# Mutating a minibinder against alkylmercury lyase

The target is alkylmercury lyase from Spirochaeta thermophila.

Target sequence: MTIHFLYFEGCPHSRETREHLEEALQQLGLDPHMVKDVRIENQEQAETWRFPGSPTILVDATDLATGEVPTTVGFTCRVYHIEGKPTGVLPTRFIVERLESFLSRM

Starting binder: QSPFEQFVDVMKDVLEFMKDEYGVDVEIDEEKVSDGYVGFKINDASIKDVEVERLSDDVYRMRLRTDDFTFVLEYDAEKGQVLRSQVKPN

Co-folded model of the target and the binder:
């Protein structure tokens, strides 16, 4: 299992989500070396990675947040909708729950 | 609650987020909301345009353009799902 952390440096809060990902891995006893950071710098790179916007966490090419392979691509800042609330930051608890779901399918 | 009213509620949440996170001061004008129509109070000189479109029977889009970026929200009221929610820098 490889985790890709995709980000566009011009978008706010990507670092905060990265810190939450690290915390989630620690809570689950997972190896932090599973994470590969990928800086997306333009539309062409966004297309190459199937990047739906910053930040995005992929688990083996599946979007952690949706549980599906990304179908939209954009060199953009992503606004998540979690429990009906828009946010630019994925909470640690959300990442833990989503990772647990992926692990249970293995 | 009608499909359009659901969309108006989602727009309210997103506009509050945009104010808090991006400093954009746009609000829905509650006196200008009716079936298929919504008005806005624009309190921010950086705003170039706020558009609402009906893309299909139950799918709506809001596009908010500023000097620095464009925000797009697309919502499917039949499924109760946000289809797109993103900020694109200019």

All structures and binding effects described here are computed, and none has been measured.

Mutant 1. Glu21Met/Tyr22His alters two residues in the binder's first helix, where Glu21 hydrogen-bonds to target His13 and Tyr22 rests against target Pro12. Owing to this pair, the complex is predicted to weaken greatly, and the starting design remains the incumbent. No reliable bound arrangement emerges. Methionine cannot replace the carboxylate's hydrogen bond, and histidine offers proline a smaller, more polar ring, so either mutation could be responsible.

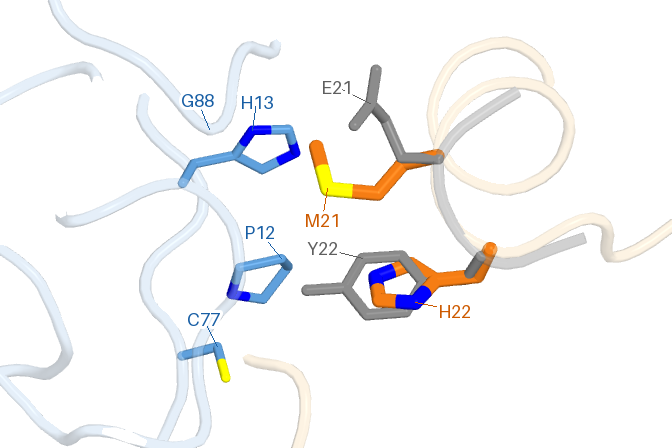
Glu21Met/Tyr22His near target Pro12 and His13, with old side chains in gray, new ones in orange and target residues in blue. Each close-up shows one of several predicted models, with close polar atoms joined by dashes; the description keeps to bonds found in a majority of the models.

Mutant 2. Leu73Ser changes a residue in binder strand 5 that only grazes target His81. It is predicted to be unfavorable for binding. Ser73 makes no lasting target contact, and binder Ser85 loses its hold on His81, although binder Arg84 and Gln86 reach target Thr72 and Pro52. Leucine may support the neighboring strand's approach to His81.

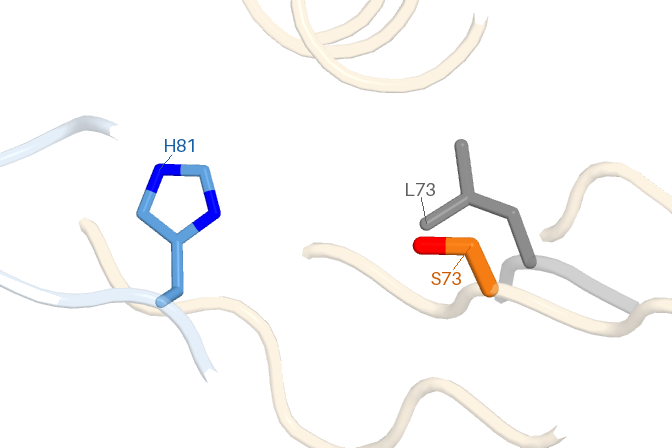
Leu73Ser beside target His81.

Mutant 3. Ser85Ile/Lys88His falls in binder strand 6. Ser85 pairs its backbone with target Val79, touches that residue and His81, and hydrogen-bonds to His81, while Lys88 lies against target Thr76. In the model, the pair seems to diminish affinity. Ile85 keeps the Val79 contacts but loses His81. His88 gains a hydrogen bond to Thr76, and other contacts appear along the strand, but these apparently cannot offset the missing serine hydroxyl. Neither mutation is isolated here.

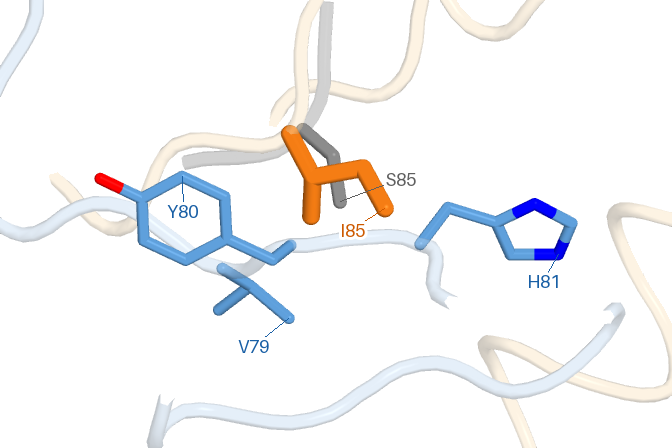
Ser85Ile with target Val79, Tyr80 and His81.

Mutant 4. Gln86Asn shortens a strand 6 side chain that touches target Thr76. One would expect this variant to bind about as tightly as the incumbent, which stays in place. Asn86 still touches Thr76, suggesting that the contact does not need glutamine's extra length.

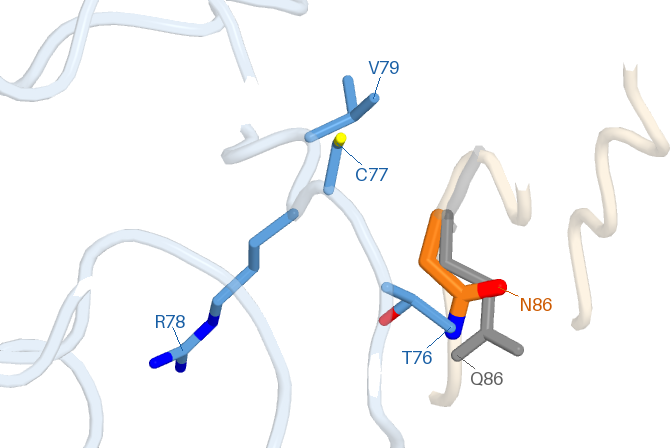
Gln86Asn with target Thr76, Cys77, Arg78 and Val79.

Mutant 5. Phe17Tyr/Gln86Asp changes the same Thr76 neighbor along with a helix 1 ring that nestles against target Val79, Pro86 and Thr87. With these mutations the modelled complex strengthens, and this mutant becomes the incumbent. Tyr17 keeps all of phenylalanine's partners and adds a hydrogen bond to the backbone of target Gly88, while Asp86 still touches Thr76. A hydroxyl finding a partner without disturbing the ring is an attractive explanation, but the aspartate may contribute too.

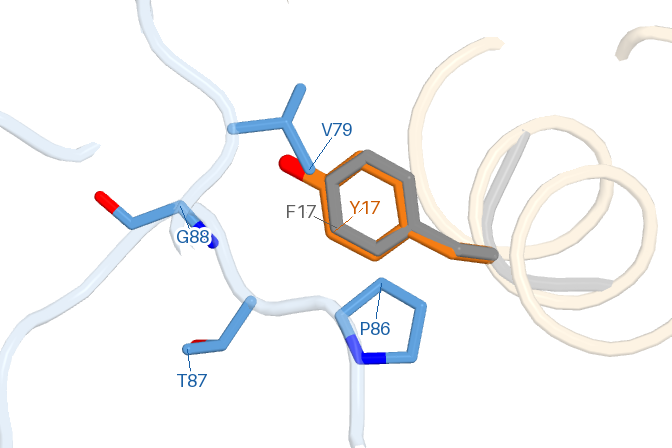
Phe17Tyr with target Val79, Pro86, Thr87 and Gly88.

Mutant 6. Asp13Phe/Tyr17Leu replaces binder Asp13, which touches target Pro86, and the tyrosine that spans target Val79, Pro86, Thr87 and Gly88. The pair is predicted to be highly unfavorable for binding. The binder can no longer be placed with confidence. Leucine lacks both the flat ring and the hydroxyl, and phenylalanine at 13 may crowd the target; their effects cannot be separated.

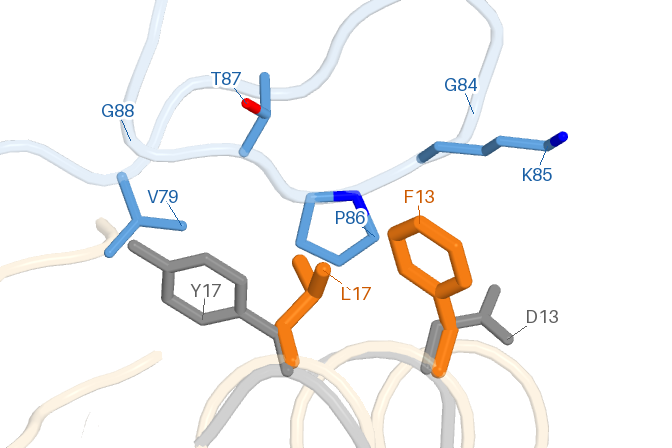
Asp13Phe/Tyr17Leu, laid onto the earlier design's pose, with target Val79, Pro86, Thr87 and Gly88.

Mutant 7. Tyr17Val/Val87Lys changes that tyrosine again, together with binder Val87, whose backbone hydrogen-bonds to that of target Cys77. By computation, the combination seems to diminish affinity sharply. The binding mode is uncertain. Valine is probably too short to fill tyrosine's place, and lysine brings a charge and a lower strand preference to the pairing with Cys77. Either could matter.

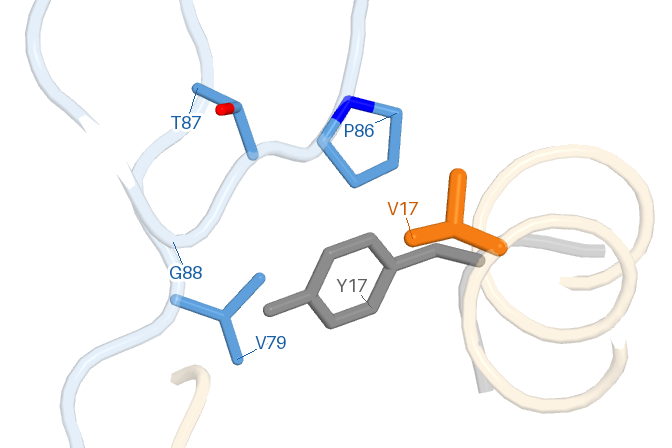
Tyr17Val, superimposed on the earlier design's pose, with target Val79, Pro86, Thr87 and Gly88.

Mutant 8. Ser85Tyr enlarges the binder serine that engages target Val79 and His81. One would expect this variant to bind far more weakly than the incumbent. The model finds no dependable docking. Although tyrosine keeps a hydroxyl, it holds it much farther from the backbone, on a ring that probably does not fit between the paired strands' side chains.

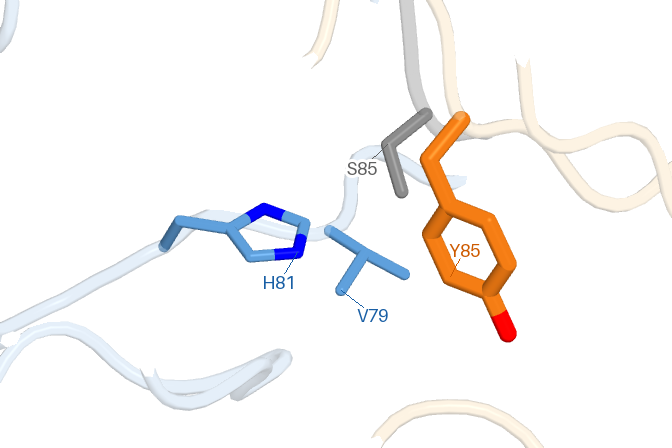
Ser85Tyr with target Val79 and His81.

Mutant 9. Asp57Glu lengthens a binder loop residue that has no persistent target contact. The predicted complex stays about as stable as before, and the mutation is not kept. Glu57 also stays clear of the target, so preserving the charge away from the interface plausibly changes little.

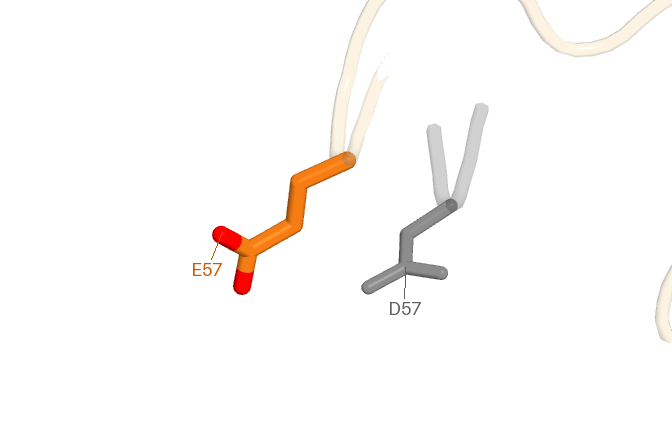
Asp57Glu, with no target residue near enough to draw.

Mutant 10. Val82Asn/Val87Thr makes two strand 6 valines polar: Val82 leans on target His81, and Val87 pairs with target Cys77. The pair is computed to be very unfavorable for binding. No trustworthy complex is obtained. Threonine nearly matches valine's shape, so the cost may come from added polarity at either site or from asparagine's poorer suitability for a strand.

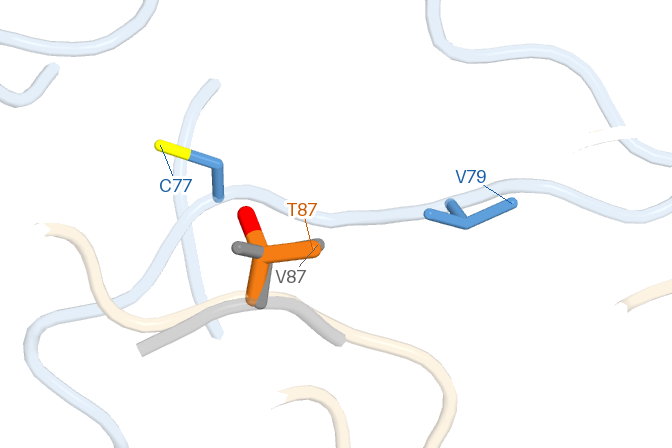
Val87Thr with target Cys77 and Val79.

Mutant 11. Val82Leu/Val87His puts larger residues at the same binder positions, next to target His81 and Cys77. These seem to diminish predicted affinity severely. Leu82 still touches His81, and His87 keeps the backbone bond while adding side-chain contact with Cys77. Binder Phe71 meets target Val79, and binder Ser85 gains a hydrogen bond to that residue's backbone but loses His81. The extra bulk may shift the strand enough to draw the serine away from the histidine.

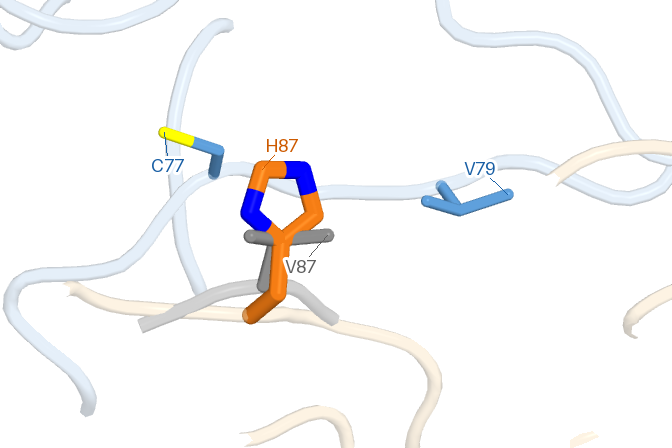
Val87His with target Cys77 and Val79.

Mutant 12. Val82Gln changes only the binder valine beside target His81. One would expect weaker binding than with the incumbent. Gln82 touches His81 and hydrogen-bonds to it, but binder Ser85 no longer packs against that histidine. Together with the asparagine and leucine mutants, this suggests that compact valine best leaves His81 settled against the serine.

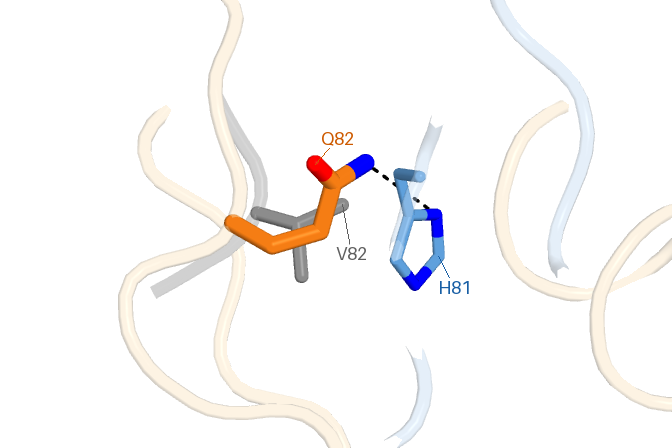
Val82Gln beside target His81.

Mutant 13. Leu73Phe places a ring where the binder's leucine just brushes target His81. Owing to this mutation, the modelled complex weakens greatly. Phe73 makes fuller contact with His81, so the contacts do not explain the loss. Since serine also fares worse here, leucine's particular size and shape may matter.

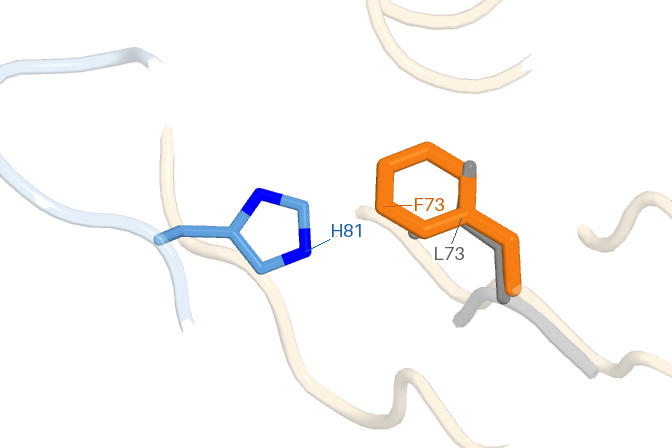
Leu73Phe beside target His81.

Mutant 14. Pro89Phe sits at the end of binder strand 6, where proline touches target Phe8. It is predicted to be favorable for binding, and this mutant becomes the incumbent, retaining Tyr17 and Asp86. Phe89 lies against target Cys77 instead. Aromatic rings associate well with sulfur-containing side chains, which may explain the gain, and removing proline may also let the strand extend more naturally.

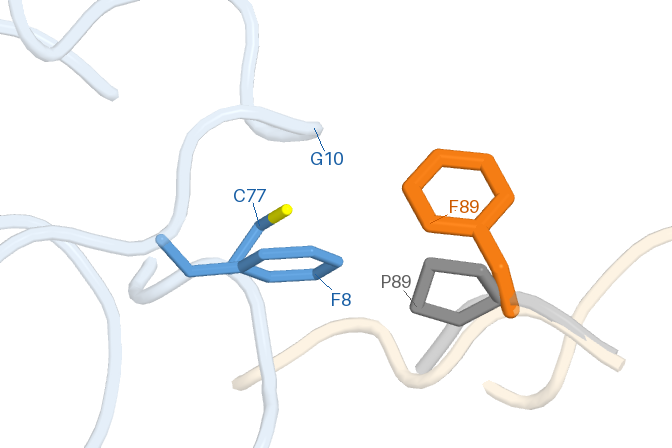
Pro89Phe with target Phe8, Gly10 and Cys77.

Mutant 15. Leu73Gln/Lys88Tyr replaces the binder leucine at the edge of target His81 and the lysine against target Thr76. In the model, the pair seems to diminish affinity markedly. Gln73 hydrogen-bonds to His81, Tyr88 keeps the Thr76 contact, and binder Asp86 gains a hydrogen bond to Thr76. However, binder Ser85 loses its bond to His81, and binder Val14 leaves target Pro86. Glutamine may compete with the serine for the histidine, though the tyrosine could share the blame.

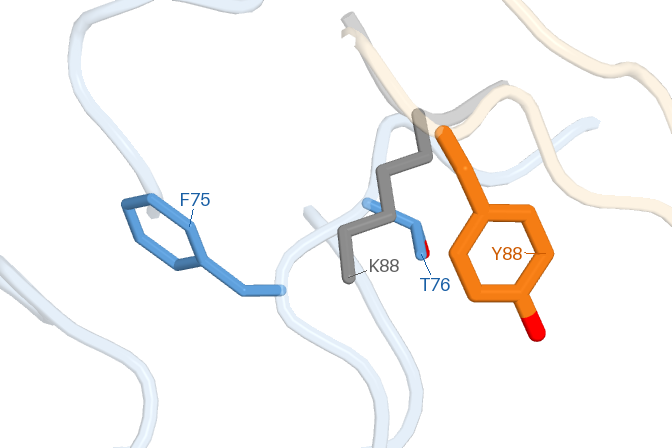
Lys88Tyr with target Phe75 and Thr76.

Mutant 16. Ser85Thr adds a methyl group to the binder serine that pairs with target Val79 and both touches and hydrogen-bonds to target His81. One would expect this variant to bind much more weakly than the incumbent. Thr85 keeps the Val79 contacts and the His81 hydrogen bond, losing only the packing against His81. Branching may spoil a close fit, but the contacts hardly account for so large a drop.

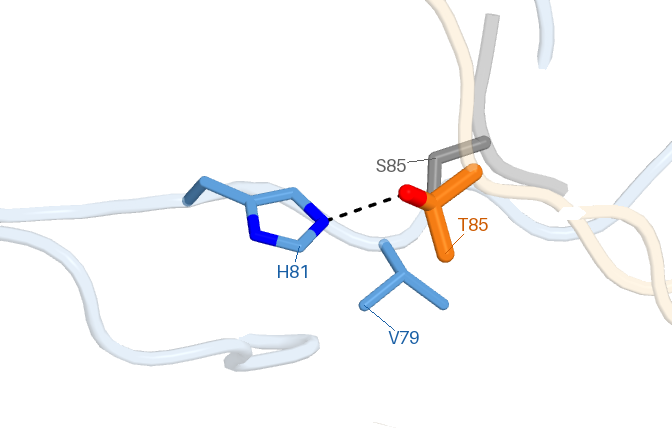
Ser85Thr with target Val79 and His81.

The best design overall is mutant 14, carrying Phe17Tyr/Gln86Asp/Pro89Phe. It has a confidently modelled interface and is predicted to bind far better than the starting design.

Final binder: QSPFEQFVDVMKDVLEYMKDEYGVDVEIDEEKVSDGYVGFKINDASIKDVEVERLSDDVYRMRLRTDDFTFVLEYDAEKGQVLRSDVKFN

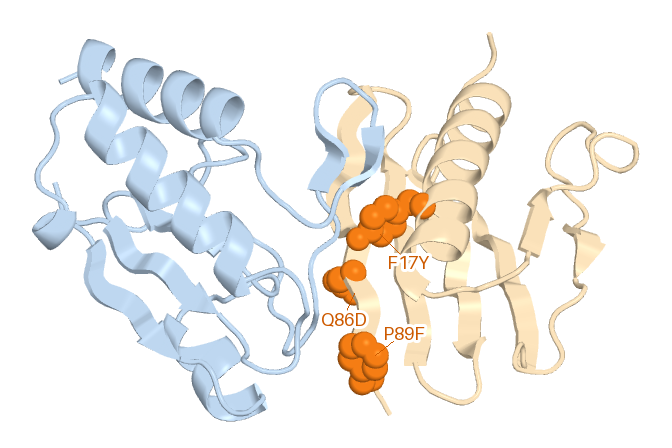
The whole final complex, with the target in pale blue, the binder in pale orange and side chains that differ from the start as orange spheres.

The predictions favor a binder that pairs a strand with target Cys77 and Val79, through the backbones of binder residues 87 and 85, and lays a helix against target Pro86 and Thr87. On the helix they favor an aromatic residue at 17, with tyrosine also reaching target Gly88. Asp13 and Val14 flank target Pro86, and Glu21 bonds to target His13. Changes at 13, 17, 21 and 22 come only in pairs, so their individual importance is uncertain.

On the binder's sheet, the predictions favor small, unbranched Ser85, compact Val82 and Leu73 around target His81, and aromatic Phe89 against target Cys77. Position 86 accepts glutamine, asparagine or aspartate. Val87 and Lys88 are sensible to keep, although neither is tested alone. The changes to avoid are enlarging residue 85, swapping the ring at 17 for an aliphatic side chain, and adding contacts to His81 from 73 or 82, which in every case tried accompanies weaker predicted binding.